# Side chain by side chain: a nanobody against a DUF6614 protein

Our target was a DUF6614 family protein from Verrucomicrobium. The site was a largely hydrophobic patch where helices met strands, with a loop along one rim.

Target sequence: MTHFHVWFSFKEDIPEQQGLGAVAAFLSKLCKESRAVDFHLARNNGQPPRSKLLPYHAEICFADGEALGSAMKLQAQEGIHAGLHGQMLEVIAQFHVEVFSGIAMHEANTSEAATD

Starting nanobody: QVQLVESGGGSVQAGGSLRLSCVASGDIFNVYNLGWFRQAPGKEREGVAALNTVVGGTYYADSVKGRFTVSLDNAKNTVYLQMNSLKPEDTALYYCAASRSIFSFIRNAEDVDYWGQGTQVTVSA

Modelled complex:
């Protein structure tokens, strides 16, 4: 799995429901077209109190890095400011992106995470 | 705001090479799509090469494939265009370009959010 993490904010005067609606519409399209496996949206709770991350978070899961790259090439054919991708960009002020590769876990290694 | 500053332009004989540089500054943490456009006299501005830093993917116009290479130095916030086997037809004003998008590639001028001022490349026969 390749995990695409985006922290983001909405432009001034964009209601939360409108902004999240535009984001969810684009991400749902990626999943319906089998370009992404799944996505999750979250609101930053502001915890710990000194967090400098943006107020919203999206995690988009792709099968692998090639799947991510292919999805981006398909979006490029449509255009950056076109369709649901363009509508999402119209509501968003800032992004921050990190990309993670999933780590294969053997069942025996879960005991290493038993410390609380 | 993002500022893009090009350098490395100049005059060269056909068959020669040049390397263009573009230094990005300002709010660059939101800039993941970088590229190069060019405009010859009397022609429209056309896309030459693009790079998306999230996946490292590249795009090239057919007219420059195999001759031009786009690359990035993250430590210097600098995108490069290596131009080899130059032809008189490559004579143009070359622009650095950037887009806010993280999930696409720059292909057309409509995709661009930030432009540099340009650097001249002149290729003599």
């Amino acid at each position: 799995m390749t995990h695409f993490h985006v922290w983001f904010s909405f432009k001034e005067d964009i209601p939360e429901q409108q902004g999240l609606g535009a984001v969810a519409a684009f991400l749902s399209k990626l999943c319906k077209e089998s370009r992404a496996v799944d996505f999750h949206l979250a609101r930053n709770n502001g915890q710990p109190p000194r967090s400098k991350l943006l107020p919203y978070h999206a995690e988009i899961c792709f099968a692998d890095g090639e799947a991510l790259g292919s999805a981006m090439k398909l979006q490029a054919q449509e255009g950056i400011h076109a369709g649901l991708h363009g509508q999402m960009l119209e509501v968003i002020a800032q992004f921050h992106v990190e990309v993670f590769s999933g780590i294969a876990m053997h069942e025996a290694n879960t005991s290493e995470a038993a410390t609380d | 705001q993002v500022q893009l500053v090009e350098s490395g332009g100049g005059s060269v004989q056909a068959g020669g090479s040049l390397r263009l540089s573009c230094v990005a500054s300002g709010d660059i943490f939101n800039v993941y799509n970088l590229g190069w456009f060019r405009q010859a006299p009397g022609k429209e501005r056309e896309g030459v090469a693009a790079l998306n830093t999230v996946v490292g993917g590249t795009y090239y116009a057919d007219s420059v494939k195999g001759r031009f290479t786009v690359s990035l130095d993250n430590a210097k916030n600098t995108v490069y265009l290596q131009m080899n086997s130059l032809k008189p037809e490559d004579t143009a004003l070359y622009y650095c370009a950037a887009s806010r998008s993280i999930f696409s590639f720059i292909r057309n001028a409509e995709d661009v959010d930030y432009w540099g001022q340009g650097t001249q490349v002149t290729v003599s026969a």

Residues are numbered sequentially along each chain, not by an antibody scheme. Every structure and change in binding here was computed, and none was measured.

At the start, the binder's CDR3 set Ile102 against the target's strands and Phe103 among its helices, while Asp111 and Asp113 reached the target's loop at Ile80 and His81. CDR1 lay along the strand carrying Phe95 and Val97, and CDR2 spanned strands and helix. Each mutant was made from, and compared with, the best design so far, which we will call the baseline.

## 1. I106L and E110G

When the binder carried I106L and E110G, its predicted affinity fell sharply. Its Ile106 had only grazed target Ile80, and its Glu110 had only grazed target His81. The mutant could not be placed reliably, and such light contacts did not explain the loss.

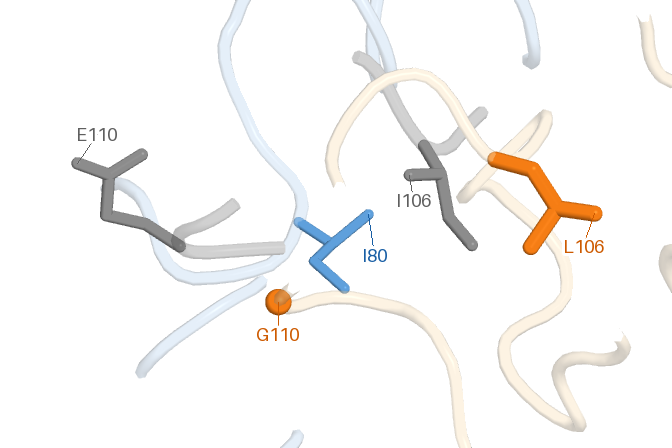
I106L and E110G near target Ile80, with old side chains in gray, new ones in orange and the target in blue. Dashes in these pictures mark polar contacts in a single prediction; the text follows the consensus of the predictions, so the two can differ.

## 2. R100G and F103L

Once R100G and F103L were made, the modelled interaction was badly undermined. Binder Arg100 had hydrogen-bonded to the target backbone at Ile92 and Ala93, and Phe103 had filled a pocket lined by target residues including Phe26, Leu30 and Met72. No dependable structure emerged. Glycine may have loosened CDR3, or leucine may have underfilled the pocket.

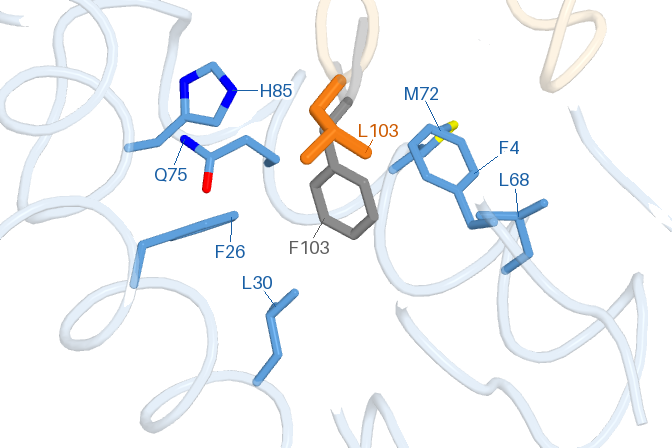
F103L among target Phe4, Phe26, Leu30 and Met72.

## 3. Y32R and D113S

The mutant with Y32R and D113S was one to drop, predicted to bind worse. Binder Tyr32 had rested on target Val97 and hydrogen-bonded to its backbone, while Asp113 had bonded to target His81. Either swap could have cost a hydrogen bond, but the new arrangement was too uncertain to tell.

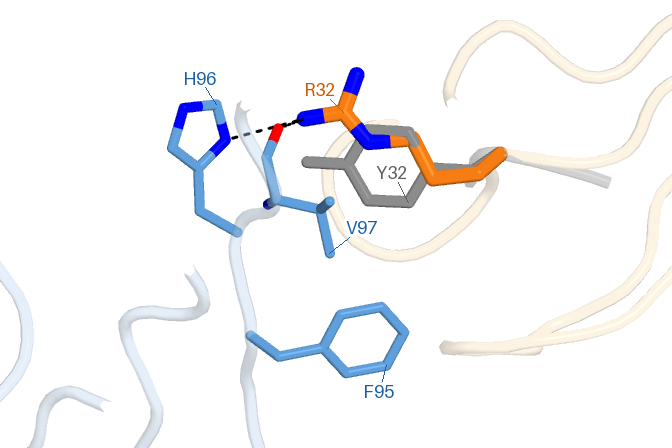
Y32R beside target Phe95, His96 and Val97.

## 4. D111K and D113T

It seemed from the prediction that the mutant with D111K and D113T bound far less strongly than the baseline. Both aspartates had hydrogen-bonded to the target's loop, at the Ile80 backbone and at His81. That loop may prefer short, acidic partners, although we had no trustworthy structure to check.

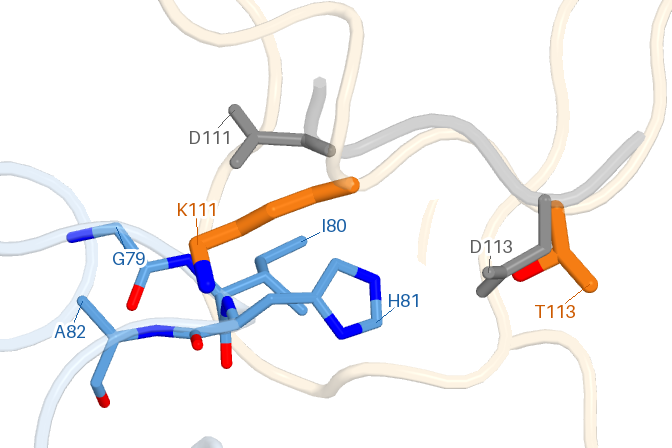
D111K and D113T laid onto the baseline's pose, near target Gly79, Ile80 and His81.

## 5. D113L

With D113L alone, the binder's expected affinity dropped steeply. The mutant's placement was unresolved, but a leucine side chain cannot make the hydrogen bond that aspartate had offered target His81. This single swap suggested that the polar contact mattered in its own right.

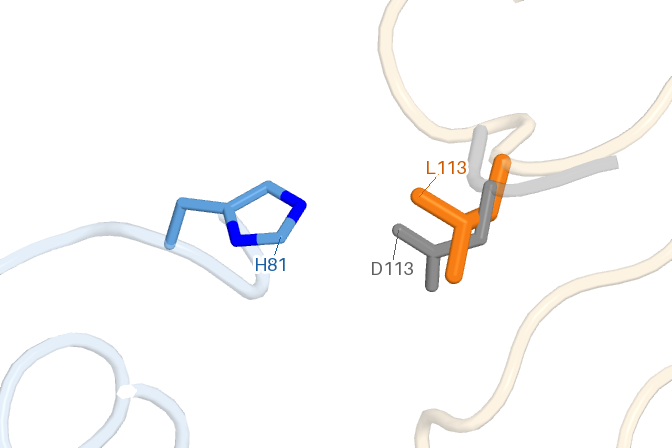
D113L next to target His81.

## 6. Y32W and I102N

Making Y32W and I102N greatly weakened the computed interaction. Binder Ile102 had lain against target Phe4, Val6, Phe95 and Val97, an oily surface with little to offer a polar amide. Tryptophan might also have crowded the strand where Tyr32 had sat. With paired swaps and no reliable structure, neither could be singled out.

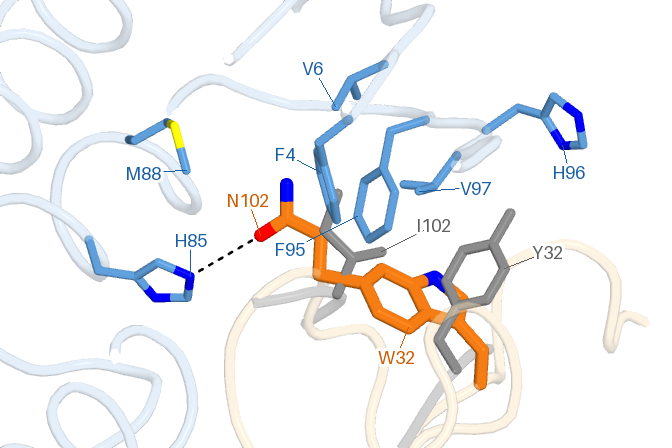
I102N and Y32W with target Phe4, Val6, Phe95 and Val97.

## 7. N30T and F103I

The mutant with N30T and F103I was set aside, with poorer predicted binding. Binder Asn30 had touched target Gln94 and hydrogen-bonded to the Phe95 backbone. Threonine may have missed that bond, or isoleucine may have fitted the helical pocket less well than a ring. The model gave no clear placement.

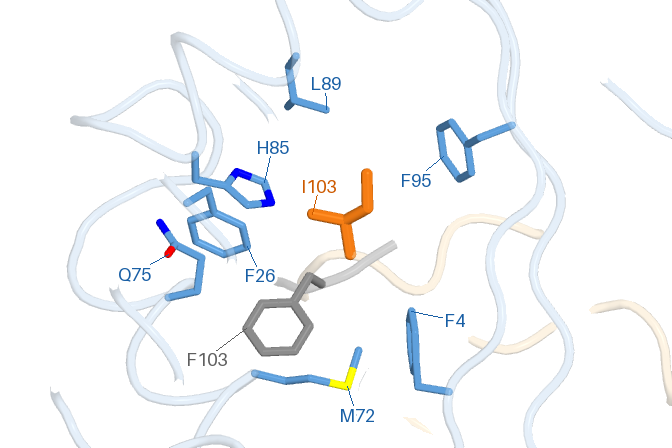
F103I among target Phe26, Met72, Gln75 and His85.

## 8. F105V

The F105V mutant appeared, in the model, to bind much less strongly than the baseline. Binder Phe105 had covered Met72, Lys73 and Ala76 on a target helix. Valine is short and branches close to the backbone, so it perhaps could not reach them, though its position remained uncertain.

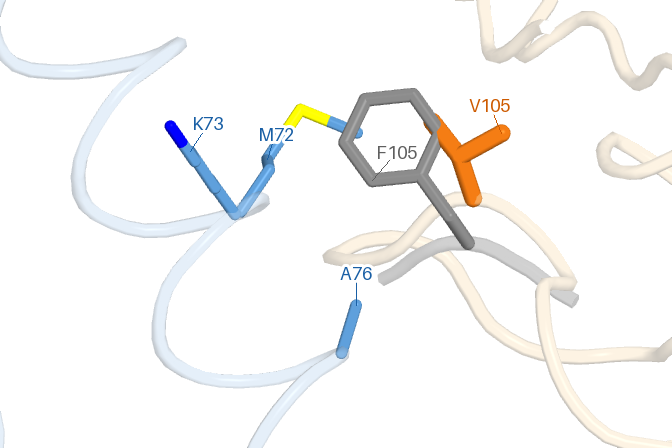
F105V beside target Met72, Lys73 and Ala76.

## 9. R107L

When the binder carried R107L, its predicted affinity rose sharply, and this mutant became the baseline. Arginine and leucine both rested on target Ala76, whose methyl group plausibly suits an uncharged neighbor. Elsewhere, the backbone of binder Phe103 gained a hydrogen bond to target His85, while Tyr32 lost its bond to target Val97 and Asn52 left target Met72. These mixed changes did not readily explain so large a gain.

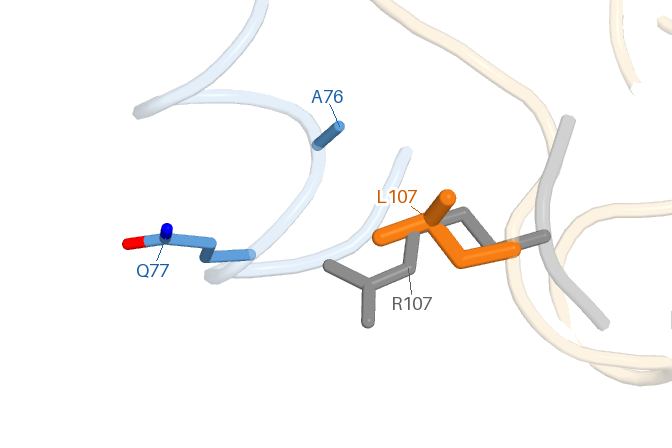
R107L near target Ala76 and Gln77.

## 10. I102F

Once I102F was made, the modelled interaction was strengthened, and the swap joined R107L in the baseline. The ring kept isoleucine's contacts with target Phe4, Val6, Phe95 and Val97 and also reached Met88, apparently filling spare hydrophobic space. Binder Asn30 and Tyr32 settled against target Phe95, and Tyr32 recovered its bond to the Val97 backbone.

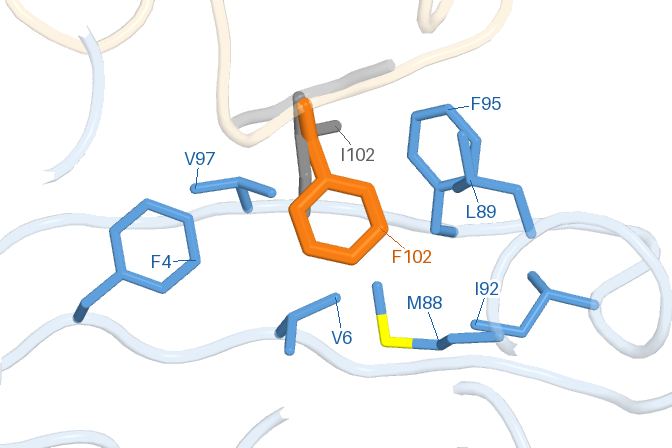
I102F among target Phe4, Val6, Met88, Phe95 and Val97.

## 11. Y32H and D111I

The mutant with Y32H and D111I was discarded, predicted to bind far worse. Binder Asp111 had both leaned on target Ile80 and hydrogen-bonded to the loop, and isoleucine offered no polar side chain. Histidine, shorter than tyrosine, might have missed the target's Val97 backbone. No firm structure was available to test either idea.

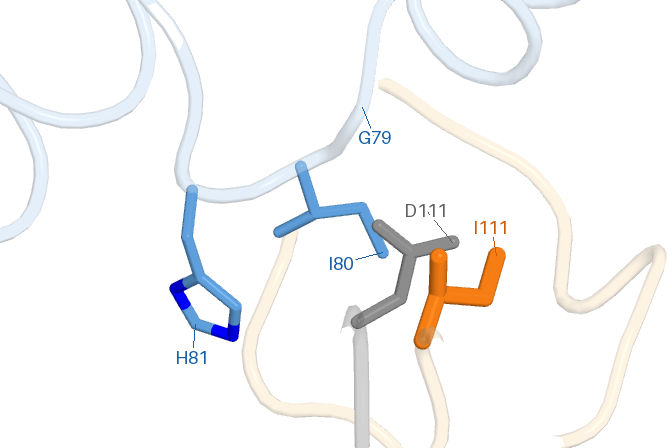
D111I beside target Gly79, Ile80 and His81.

## 12. N30L and D111Y

It seemed that N30L with D111Y left computed binding far weaker than the baseline's. Both swaps replaced small polar residues that had hydrogen-bonded to the target backbone, Asn30 at Phe95 and Asp111 at Ile80. Bulkier, greasier groups may have left that backbone unsatisfied, but the mutant's placement was unreliable.

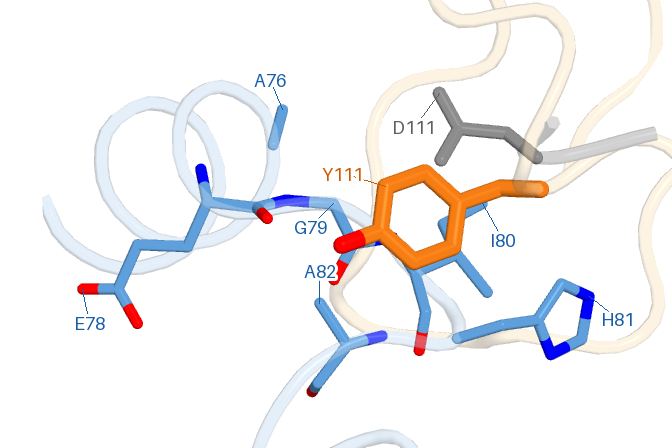
D111Y laid onto the baseline's pose, near target Gly79, Ile80 and His81.

## 13. F103Y

With F103Y in the binder, predicted affinity fell. Tyrosine stayed in the pocket and even added a hydrogen bond to the backbone of target Ala71, but lost contact with Phe4 and Phe62. Binder Phe29 picked up target His96, while Val54 and Ser104 lost their packing against target Met72 and Ile80, respectively. The new bond probably did not repay the cost of burying a hydroxyl and shifting the ring.

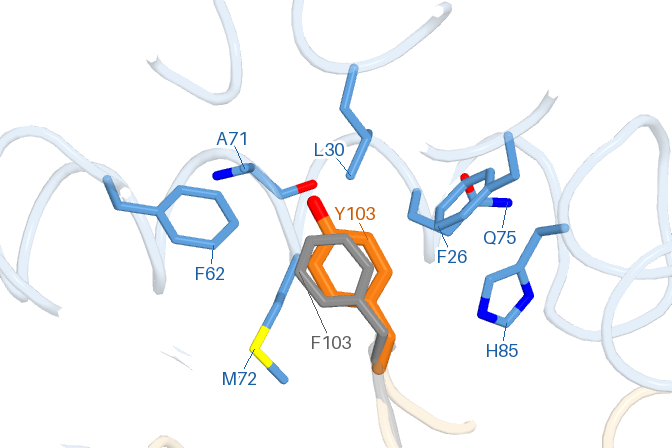
F103Y among target Phe26, Phe62, Ala71 and Met72.

## 14. R100I and F103I

Once R100I and F103I were introduced, the predicted interaction was severely undermined. Binder Ile100 touched target Phe95 but lacked arginine's bond to the Ala93 backbone. Binder Ile103 kept target Phe4 and Met72, yet no longer reached Phe26, Leu30, Phe62, Ala71 or Gln75. An underfilled pocket was a likely contributor, though the swaps were not separated.

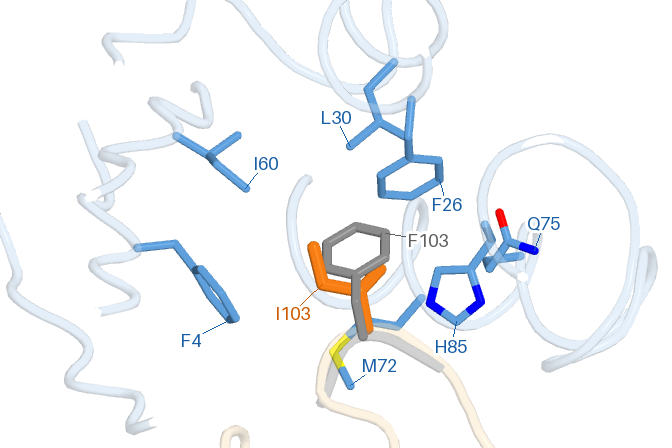
F103I with target Phe4, Phe26, Leu30 and Met72.

## 15. T53S and L107R

The mutant with T53S and L107R brought no real gain or loss in predicted binding, so the baseline stayed. Binder position 53 made no lasting target contact either way, and arginine touched target Ala76 as leucine had. Notice that this undid R107L without giving back its large gain. Leucine's advantage may have depended on context, since Phe102 and Ser53 were now present, but the contacts did not say.

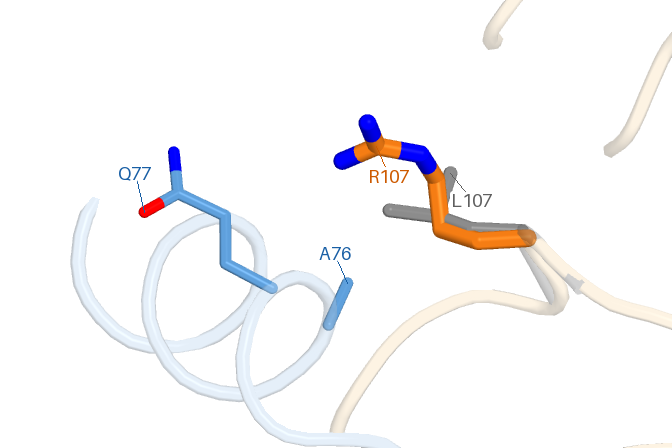
L107R near target Ala76 and Gln77.

## 16. V54I and F105L

The mutant with V54I and F105L seemed, by prediction, to bind more strongly than the baseline, and both swaps were carried forward. Binder Ile54 kept target Phe4 and Val97 but lost Met72, and Leu105 only brushed the helix that phenylalanine had covered. These thinner contacts did not account for the gain. Still, position 105 evidently could do without a ring here, perhaps because leucine reaches farther than the valine tried earlier.

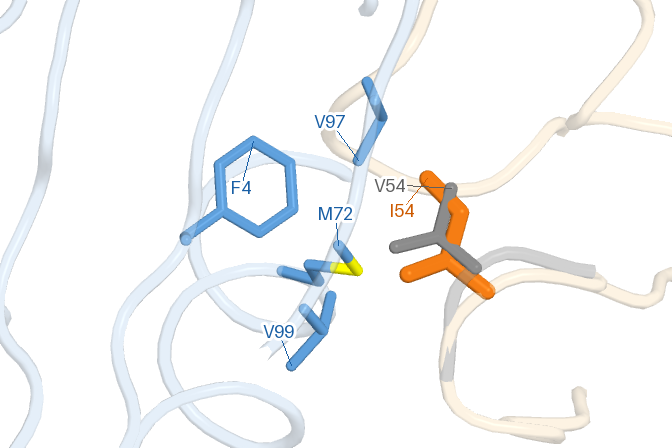
V54I among target Phe4, Met72, Val97 and Val99.

## 17. Y32L and D113T

When the binder carried Y32L and D113T, its computed affinity fell a long way. Its Leu32 still lay against target Phe95 and Val97 but made no backbone hydrogen bond, and its Thr113 lost hold of target His81. Among other shifts, binder Arg100 lost a bond to target Ile92, while Ile54 gained contact with target Met72. Packing apparently could not substitute for the missing polar contacts.

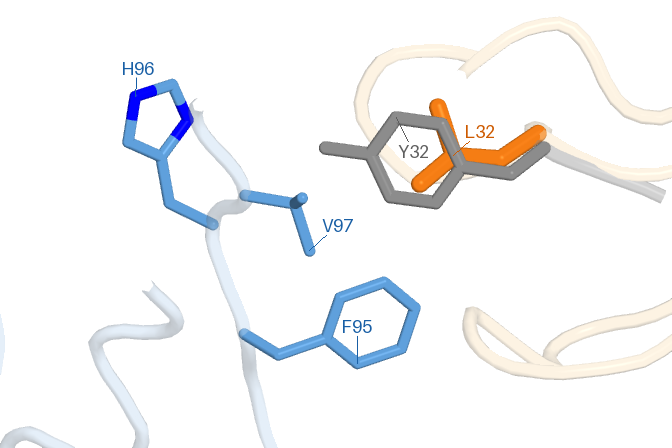
Y32L beside target Phe95, His96 and Val97.

## 18. F29S and G57L

Once F29S and G57L were made, the modelled interaction was strengthened, and both entered the baseline. Neither binder position had held a steady contact before. Now Leu57 lay on the target helix at Gly69, Met72 and Lys73, Ser29 skimmed target Gln94 and Phe95, and neighboring Asn30 gained a hydrogen bond to Gln94. The benefit could have come from the new packing, the adjustment in CDR1, or both.

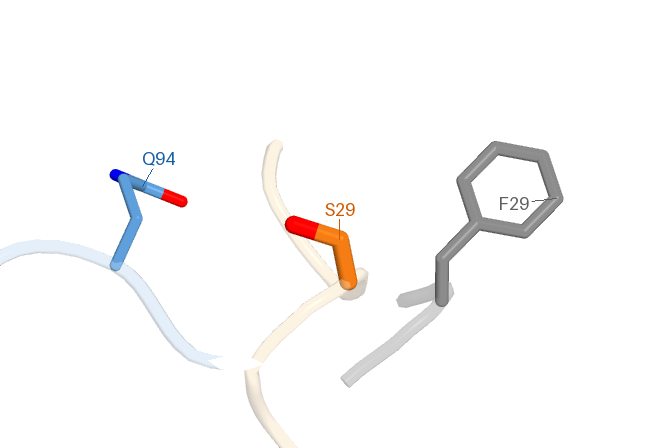
F29S near target Gln94.

## The resulting design

That last mutant was the best overall, predicted to bind far better than the start, with a confidently modelled interface. It carried F29S, V54I, G57L, I102F, F105L and R107L.

Final sequence: QVQLVESGGGSVQAGGSLRLSCVASGDISNVYNLGWFRQAPGKEREGVAALNTIVGLTYYADSVKGRFTVSLDNAKNTVYLQMNSLKPEDTALYYCAASRSFFSLILNAEDVDYWGQGTQVTVSA

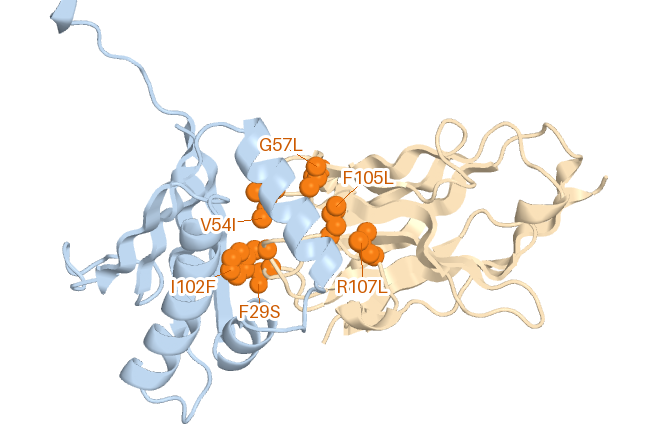
The whole final complex, with the target in pale blue, the binder in pale orange and side chains that differ from the start as orange spheres.

## What this target wanted from a binder

The predictions favored a core of phenylalanines, with binder Phe102 on the target's strands and Phe103 in its helical pocket. The ring improved on isoleucine at 102, and adding a hydroxyl at 103 was unfavorable. Mutants with a polar residue at 102 or a smaller aliphatic one at 103 also fared worse, though each carried another swap.

Around that core, they favored keeping the hydrogen bonds: binder Asn30, Tyr32 and Arg100 to the backbone of the target's strand, and Asp111 and Asp113 to its loop at Ile80 and His81. Every mutant that replaced one of these lost predicted affinity, although only position 113 was tested alone.

At the edges, they favored a design with medium-sized hydrophobic side chains, binder Ile54 on the strands and Leu57, Leu105 and Leu107 along the helix. That evidence was softer, resting on paired swaps or varying with context, and valine at 105 was a choice to avoid. Above all, the predictions favored filling hydrophobic space while leaving the surrounding hydrogen-bonding residues in place.